Designing a nanobody against a bacterial cold shock domain-containing protein

The target is a bacterial cold shock domain-containing protein, with this sequence: MQGTIQSIRAERGFGFIRDSEGGDVFFHRSALANPDTFNTLEVGMVVEFEPESGPKGARAAKITVIP

The starting nanobody, numbered sequentially like the target, is: DVQLVESGGGVVQPGGSLRLSCVASGYYFAVYTMGWYRQAPGKEREKVAHITDEGKTDYADSAKGRFTISRDESKNTVYLQMNSLRPEDTAAYYCRAENPYLGRYYWGQGTLVTVSS

A model of the two together, with the target as the first chain:
Amino acid sequence: MQGTIQSIRAERGFGFIRDSEGGDVFFHRSALANPDTFNTLEVGMVVEFEPESGPKGARAAKITVIP
Amino acid sequence: DVQLVESGGGVVQPGGSLRLSCVASGYYFAVYTMGWYRQAPGKEREKVAHITDEGKTDYADSAKGRFTISRDESKNTVYLQMNSLRPEDTAAYYCRAENPYLGRYYWGQGTLVTVSS
């Protein structure tokens, strides 16, 4: 699934992706395919991700930035 | 999709109590500011209470000392404990979720509270 990064809270290690249906999807830095790239993320970047259900609600997993 | 489902409304006598519940789905609950609003017939919708993701609460003057907002992260649920109810508390009560990082708001469908005298 593709989406666009909408916000990043760097000091808390999370952000939100807007998916193709206009929904907001939470992501944590640990969901990045390469967690070291979290600090290079910017609002407006396009990402590929897998939606995942969990005890705290829906979140993005296996996130990869698309150039 | 963010979905909010309110429950716990009903008919009570003046001086009675009710606990409203709002179950959230389709989002990461732990980072949202949650709130309760109400709308009486012929009136504008008004804030009752807010609770931030860090647990900071804020109450309308009409609710202070009588109503308590709380959240249970394990159940994705926000509560409004309403004590010492008055006929003027009669309204439809709505749950609202705010994503402060996106500036977006989501509303539930409401639950009716009637305080009969």
């Amino acid at each position: 699934m593709q989406g666009t990064i909408q916000s990043i809270r760097a000091e808390r290690g999370f952000g939100f992706i807007r998916d193709s249906e206009g929904g907001d999807v939470f992501f944590h830095r640990s969901a990045l395919a390469n967690p070291d790239t979290f600090n290079t993320l910017e609002v407006g970047m396009v990402v590929e991700f897998e939606p995942e259900s969990g005890p705290k609600g829906a979140r993005a997993a296996k996130i990869t930035v698309i150039p | 999709d963010v979905q909010l489902v309110e429950s716990g409304g009903g008919v009570v006598q003046p001086g009675g109590s009710l606990r409203l519940s709002c179950v959230a789905s389709g989002y990461y609950f732990a980072v949202y500011t949650m709130g309760w609003y109400r709308q009486a017939p012929g009136k504008e919708r008004e804030k009752v209470a807010h609770i931030t993701d860090e647990g900071k609460t804020d109450y309308a003057d009409s609710a202070k000392g009588r109503f308590t907002i709380s959240r249970d992260e394990s159940k994705n649920t926000v509560y409004l404990q309403m004590n010492s109810l008055r006929p003027e508390d009669t309204a439809a009560y709505y749950c609202r979720a705010e994503n402060p990082y996106l500036g977006r708001y989501y509303w539930g469908q409401g639950t009716l509270v009637t305080v009969s005298s």

All structures and binding effects here are computed predictions, not measurements.

Does changing the binder's tyrosine 101 to glutamate push predicted affinity up or down? This residue lies in CDR3, and its contacts are unknown because the starting design has no reliable pose. Predicted affinity goes up. Glu101 forms a salt bridge with the target's Arg9 and rests against Phe14 and Phe16, so the paired charges probably help anchor the loop. This mutant becomes the incumbent, the best design so far, on which further replacements are made.

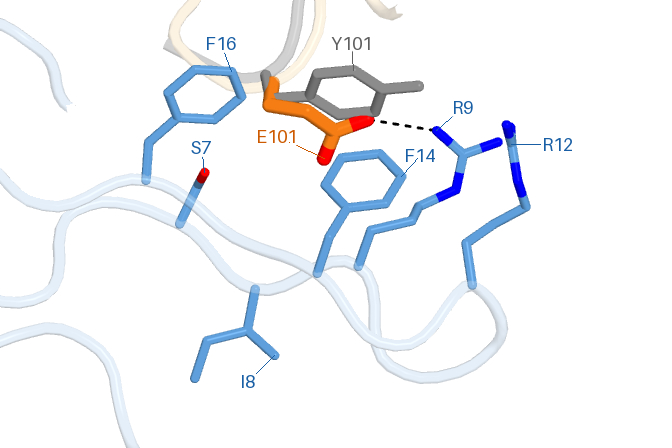
Tyrosine 101 to glutamate near the target's Arg9, Phe14 and Phe16, with the old side chain gray, the new one orange and target residues blue. Here and below, any dashes link polar atoms that lie close in one sampled model; the text goes by what most predictions agree on, which may be fewer bonds.

Which way does modelled binding move with phenylalanine 29 to valine? In CDR1, Phe29 makes a backbone-to-backbone hydrogen bond with the target's Lys56. Modelled binding falls sharply, and no dependable pose remains. Valine has the same backbone groups, so that contact does not explain the loss; the ring may help shape the loop.

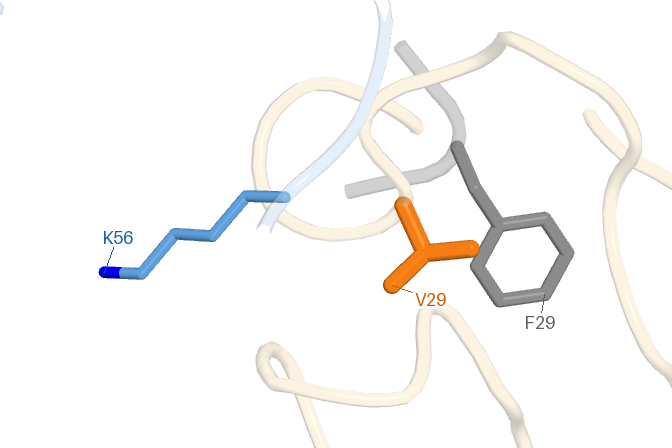
Phenylalanine 29 to valine beside the target's Lys56.

Is a mutant combining tyrosine 28 to lysine and arginine 104 to histidine predicted to bind better or worse than the incumbent? Tyr28, in CDR1, lies against the target's Phe26 and Lys56. Arg104, in CDR3, forms a salt bridge with the target's Asp24 while sitting near the similarly charged Arg18. The prediction is much worse, with an uncertain pose. Lysine may be repelled by Lys56, and the shorter, mostly neutral histidine may lose the salt bridge, but the two effects cannot be separated.

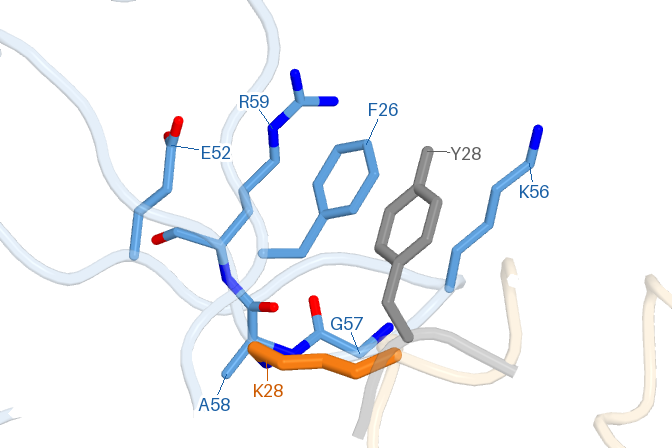
Tyrosine 28 to lysine, laid onto the earlier pose, near the target's Phe26 and Lys56.

What is your view of leucine 102 to aspartate: does computed affinity rise or fall? Leu102, in CDR3, touches the target's Gln6, Phe16 and Asp24. Computed affinity falls steeply, and the binder cannot be placed with confidence. A likely reason is that aspartate removes a nonpolar contact with Phe16 and brings a negative charge close to Asp24.

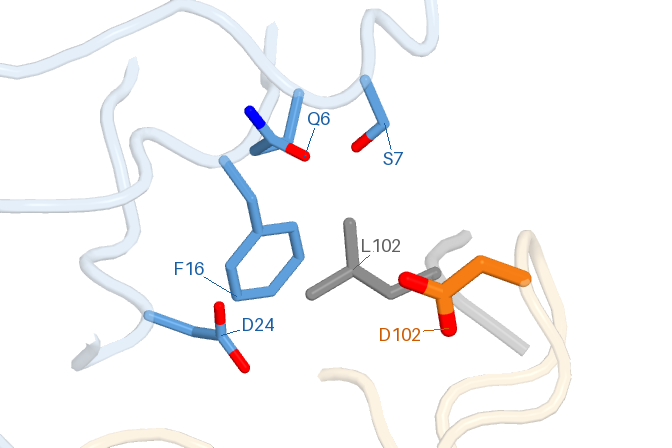
Leucine 102 to aspartate, laid onto the earlier pose, among the target's Gln6, Phe16 and Asp24.

In which direction does predicted binding shift with tyrosine 28 to glutamine and glutamate 101 to tyrosine? Tyr28 meets the target's Phe26 and Lys56, while Glu101 pairs with Arg9 and touches Phe14 and Phe16. Predicted binding shifts downward, and the pose becomes unreliable. Restoring Tyr101 undoes the earlier gain, which could be explanation enough, so this says little about glutamine at 28.

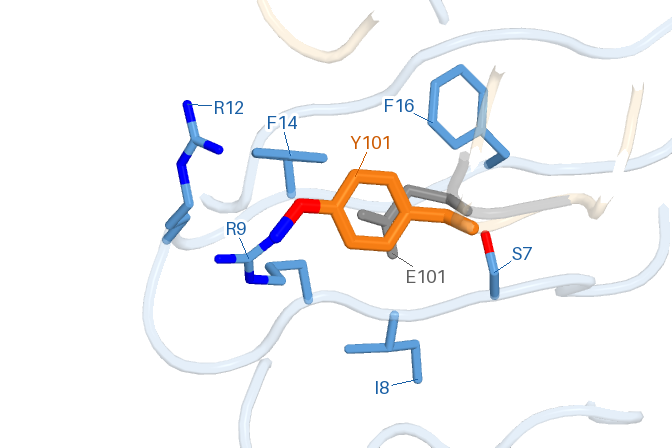
Glutamate 101 to tyrosine near the target's Arg9, Phe14 and Phe16.

Is leucine 102 to phenylalanine expected to be better or worse than the incumbent? The leucine sits among the target's Gln6, Phe16 and Asp24. The mutant is predicted to bind far worse and has no trustworthy pose. Phenylalanine is also hydrophobic, which suggests that this spot selects for shape as well as nonpolar character.

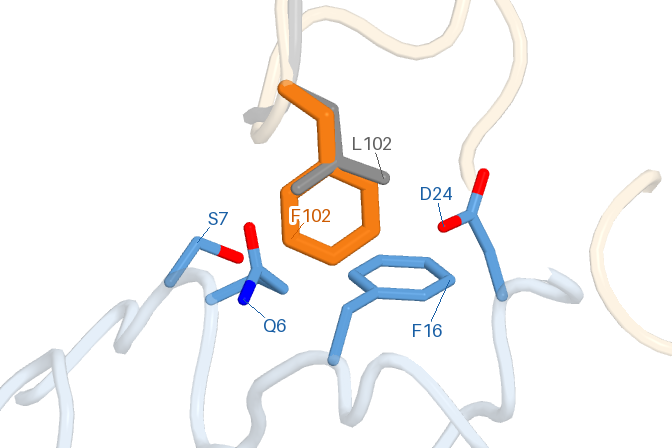
Leucine 102 to phenylalanine, laid onto the earlier pose, near the target's Gln6, Phe16 and Asp24.

Would you expect leucine 102 to tryptophan to raise or lower modelled affinity? The contacts at stake are again with the target's Gln6, Phe16 and Asp24. Modelled affinity drops a long way, leaving the pose unresolved. The broad, rigid indole probably cannot fit where the smaller, branched leucine does.

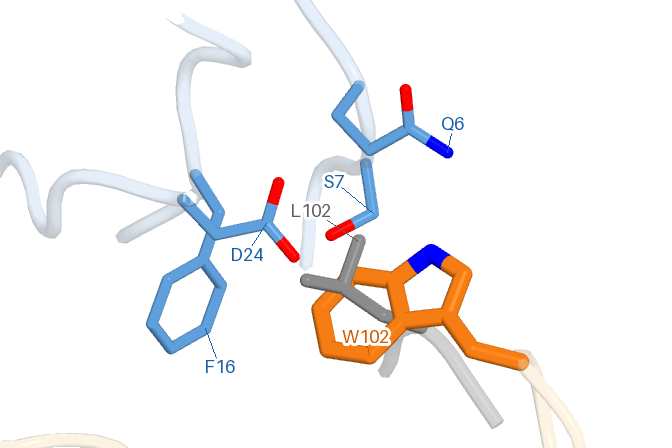
Leucine 102 to tryptophan near the target's Gln6, Phe16 and Asp24.

How does computed binding respond to glutamate 101 to proline? Glu101 holds the salt bridge to the target's Arg9 and touches Phe14 and Phe16. Predicted binding deteriorates, and no clear pose emerges. Proline, like tyrosine, has no charge to offer Arg9, and it may also constrain the CDR3 backbone.

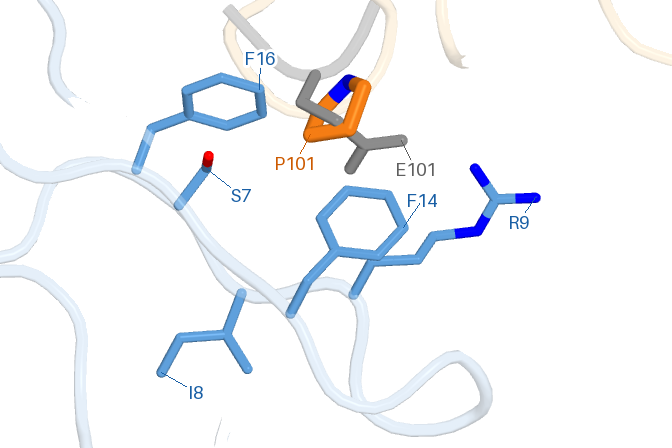
Glutamate 101 to proline near the target's Arg9, Phe14 and Phe16.

Is the valine 31 to isoleucine mutant predicted to bind better or worse? Val31, in CDR1, rests on a cluster of three target rings, Phe14, Phe16 and Phe26. The mutant is expected to bind worse, and its placement is uncertain. Isoleucine adds only one carbon, so space against these rings may be tight.

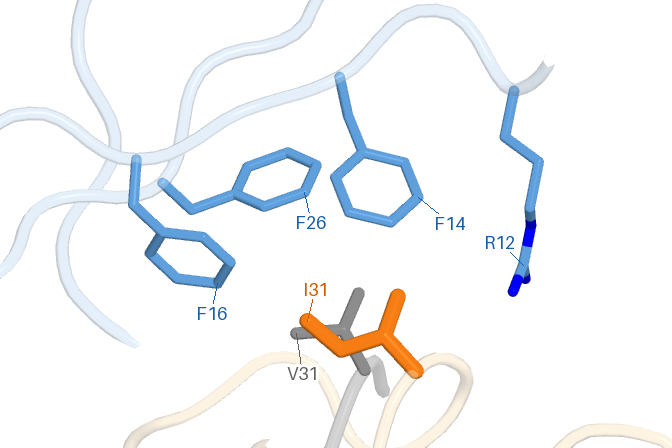
Valine 31 to isoleucine beside the target's Phe14, Phe16 and Phe26.

Do arginine 104 to glutamate and tyrosine 106 to asparagine together move predicted affinity up or down? Both CDR3 residues engage the target's Asp24, Arg104 by a salt bridge and Tyr106 by a hydrogen bond, and Arg104 is also near the target's Arg18. Computed affinity moves down, without a reliable pose. Glutamate might suit Arg18 but would repel Asp24, and asparagine may be too short to replace tyrosine's bond. Either could be responsible.

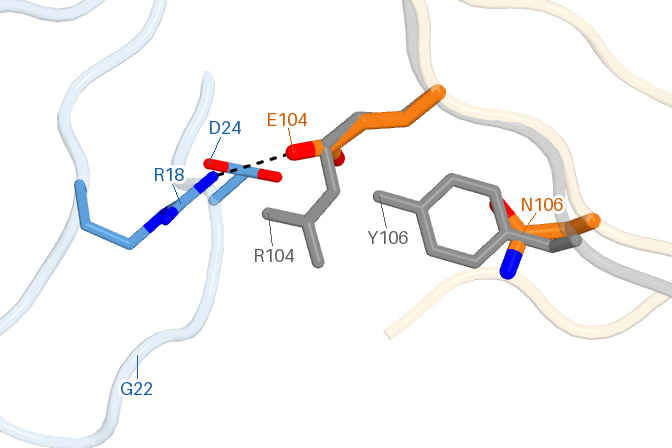
Arginine 104 to glutamate and tyrosine 106 to asparagine near the target's Arg18, Gly22 and Asp24.

Which way does glutamate 101 to phenylalanine take modelled binding? The glutamate touches the target's Phe14 and Phe16 as well as pairing with Arg9. Predicted binding weakens, and the model does not settle on a pose. Tyrosine, proline and phenylalanine all trail glutamate here, suggesting that charge matters more than extra nonpolar surface.

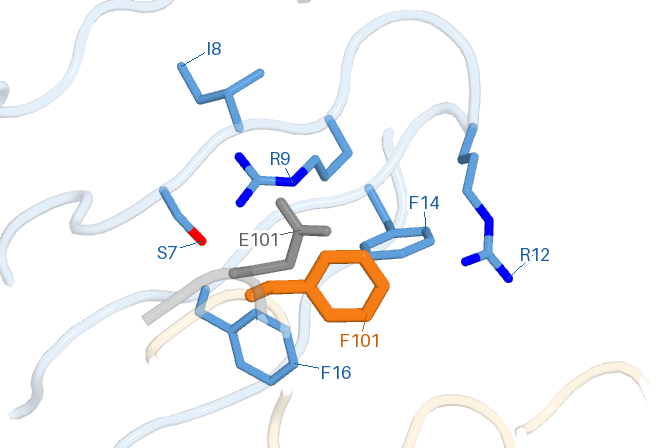
Glutamate 101 to phenylalanine near the target's Arg9, Phe14 and Phe16.

Is a mutant with tyrosine 32 to leucine and leucine 102 to aspartate expected to do better or worse than the incumbent? Tyr32, in CDR1, leans on the target's Phe16, and Leu102 touches that ring along with Gln6 and Asp24. The mutant does far worse in the prediction and lacks a credible pose. Asp102 alone already causes a large loss, so the effect of Leu32 is unknown.

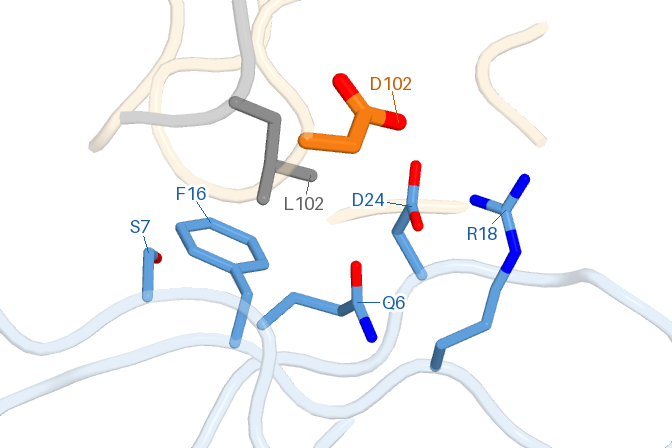
Leucine 102 to aspartate, laid onto the earlier pose, near the target's Gln6, Phe16 and Asp24.

What do you think tyrosine 28 to tryptophan and asparagine 99 to tyrosine do to computed affinity? Tyr28 contacts the target's Phe26 and Lys56, and Asn99, in CDR3, contacts Phe16. Predicted affinity rises, and the new incumbent carries both replacements. Trp28 keeps the old contacts, adds the target's Phe16 and Gly57, and hydrogen bonds to the backbone of Ala58, while its own backbone bonds to that of Lys56. Tyr99 lies against the target's Arg9 and Phe16 and hydrogen bonds to Ser7. Larger rings with polar groups plausibly cover more of this surface, though neither replacement can take the credit alone.

The surrounding interface adjusts too. The binder's Asp53 gains a salt bridge to Arg9, Leu102 a backbone hydrogen bond with Arg18, and Arg104 a hydrogen bond to the backbone of Gly22. Meanwhile the binder's Val31 loses touch with Phe26, and Glu101 keeps its salt bridge but no longer presses against Arg9 or Phe14.

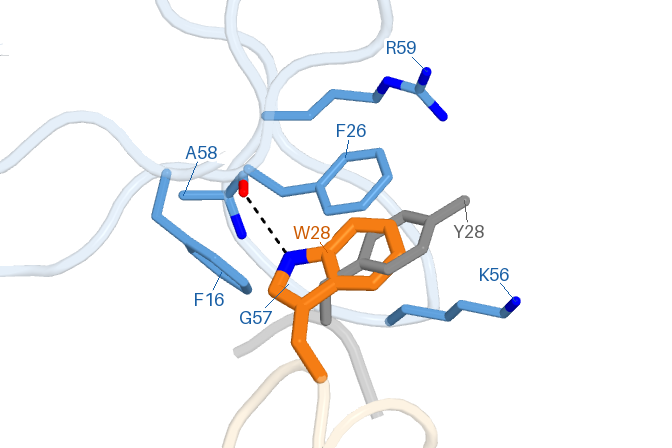
Tyrosine 28 to tryptophan near the target's Phe16, Phe26, Lys56, Gly57 and Ala58.

In which direction does valine 31 to threonine change predicted binding? Val31 now touches only the target's Phe14 and Phe16. Modelled binding improves, and this mutant becomes the incumbent. Thr31 keeps both contacts and regains Phe26, although the binder's Glu54 comes close to the target's Glu11, also negative. Threonine is about the size of valine, consistent with the tight space suggested by isoleucine, but no new hydrogen bond to the target explains why its hydroxyl helps.

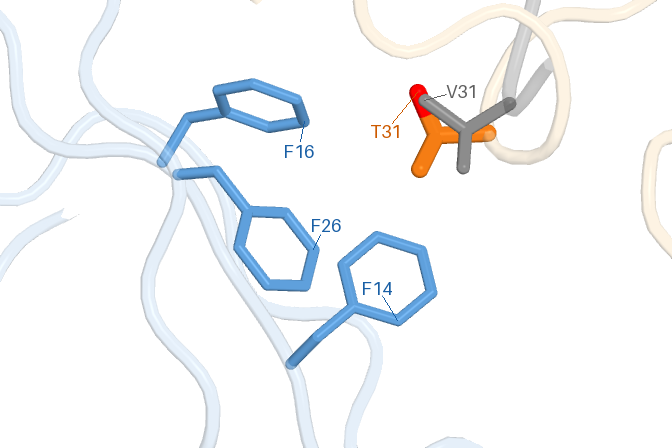
Valine 31 to threonine beside the target's Phe14, Phe16 and Phe26.

Would the leucine 102 to valine mutant be expected to bind better or worse than this incumbent? Leu102 now touches the target's Gln6, Ser7 and Phe16 and makes the backbone hydrogen bond with Arg18. Predicted binding is far worse, with no dependable pose. Valine is probably too short to fill the space. Since larger rings and aspartate also fare badly, leucine's particular size and shape seem to matter.

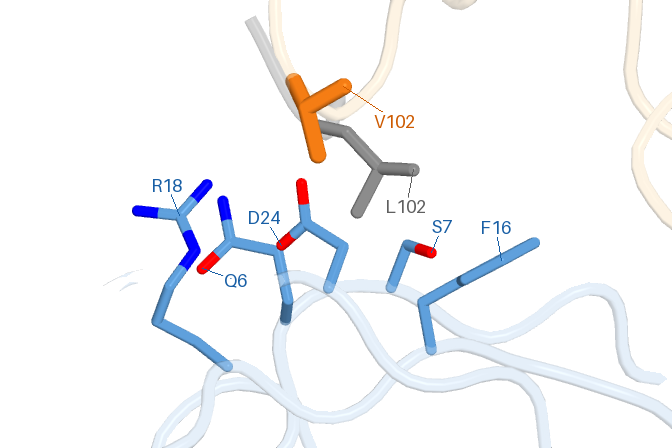
Leucine 102 to valine near the target's Gln6, Ser7, Phe16 and Arg18.

Does modelled affinity climb or fall with tryptophan 28 to glycine? In the incumbent, Trp28 spans the target's Phe16, Phe26, Lys56 and Arg59 and hydrogen bonds to the backbone of Ala58. Computed affinity falls heavily, and the pose is no longer reliable. Glycine strips away the whole side chain and may loosen CDR1, which supports a major role for the tryptophan.

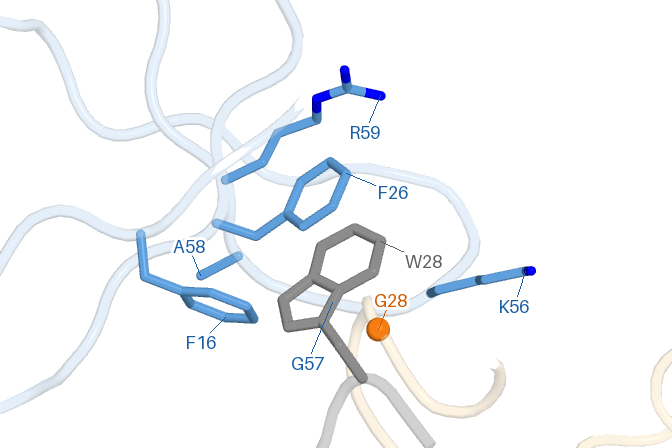
Tryptophan 28 to glycine near the target's Phe16, Phe26, Lys56, Ala58 and Arg59.

Which way does computed binding go with tyrosine 99 to phenylalanine? Tyr99 lies against the target's Ser7, Arg9 and Phe16 and hydrogen bonds to Ser7. Predicted binding declines sharply, leaving no convincing pose. Only the hydroxyl is removed, so its bond to Ser7 is probably important in positioning the ring.

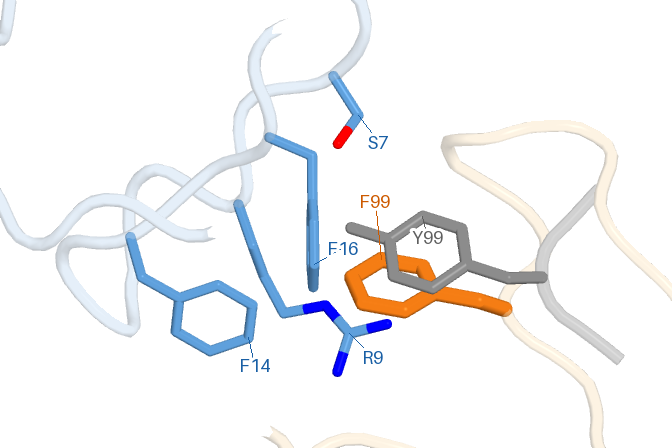
Tyrosine 99 to phenylalanine near the target's Ser7, Arg9 and Phe16.

Is a mutant pairing aspartate 53 to glutamate with leucine 102 to phenylalanine predicted to bind better or worse than the incumbent? Asp53, in CDR2, forms salt bridges with the target's Arg9 and Arg12 and rests against the latter. Leu102 touches the target's Gln6, Ser7 and Phe16, with its backbone bond to Arg18. The prediction is much worse, and the binder's position is uncertain. Phe102 alone is very damaging in an earlier incumbent and may be the cause again, so the longer acid at 53 cannot be judged.

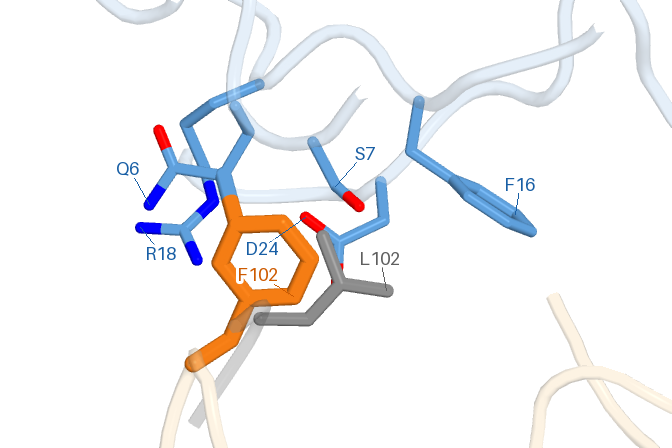
Leucine 102 to phenylalanine near the target's Gln6, Ser7, Phe16 and Arg18.

The best design overall carries tyrosine 28 to tryptophan, valine 31 to threonine, asparagine 99 to tyrosine and tyrosine 101 to glutamate. It has a confidently modelled interface and is predicted to bind far better than the starting design. Its sequence is: DVQLVESGGGVVQPGGSLRLSCVASGYWFATYTMGWYRQAPGKEREKVAHITDEGKTDYADSAKGRFTISRDESKNTVYLQMNSLRPEDTAAYYCRAEYPELGRYYWGQGTLVTVSS

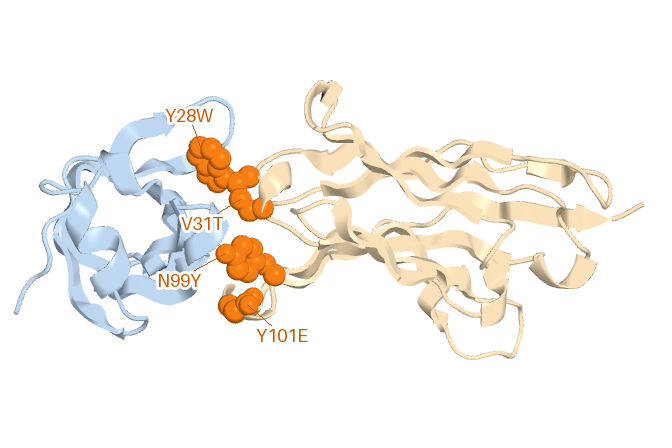
The final complex, with the target pale blue, the binder pale orange and the side chains that differ from the start as orange spheres.

What does this target want from a binder? The predictions favor close coverage of its aromatic patch, Phe14, Phe16 and Phe26, with polar partners around the rim. On the binder, that means a large tryptophan at 28 reaching toward the target's Lys56 and Ala58, a compact threonine at 31 against the three rings, a tyrosine at 99 with its hydroxyl available for Ser7, and a leucine at 102 beside Gln6 and Phe16. They also favor glutamate at 101 for the target's Arg9. The binder's Asp53 pairs with Arg9 and Arg12, and its Arg104 with Asp24, although neither is tested alone.

The predictions argue against shrinking the binder's Phe29 to valine or Trp28 to glycine, enlarging position 31 to isoleucine, removing the hydroxyl at 99 or the charge at 101, and putting an acid, an aromatic ring or a shorter side chain in place of Leu102.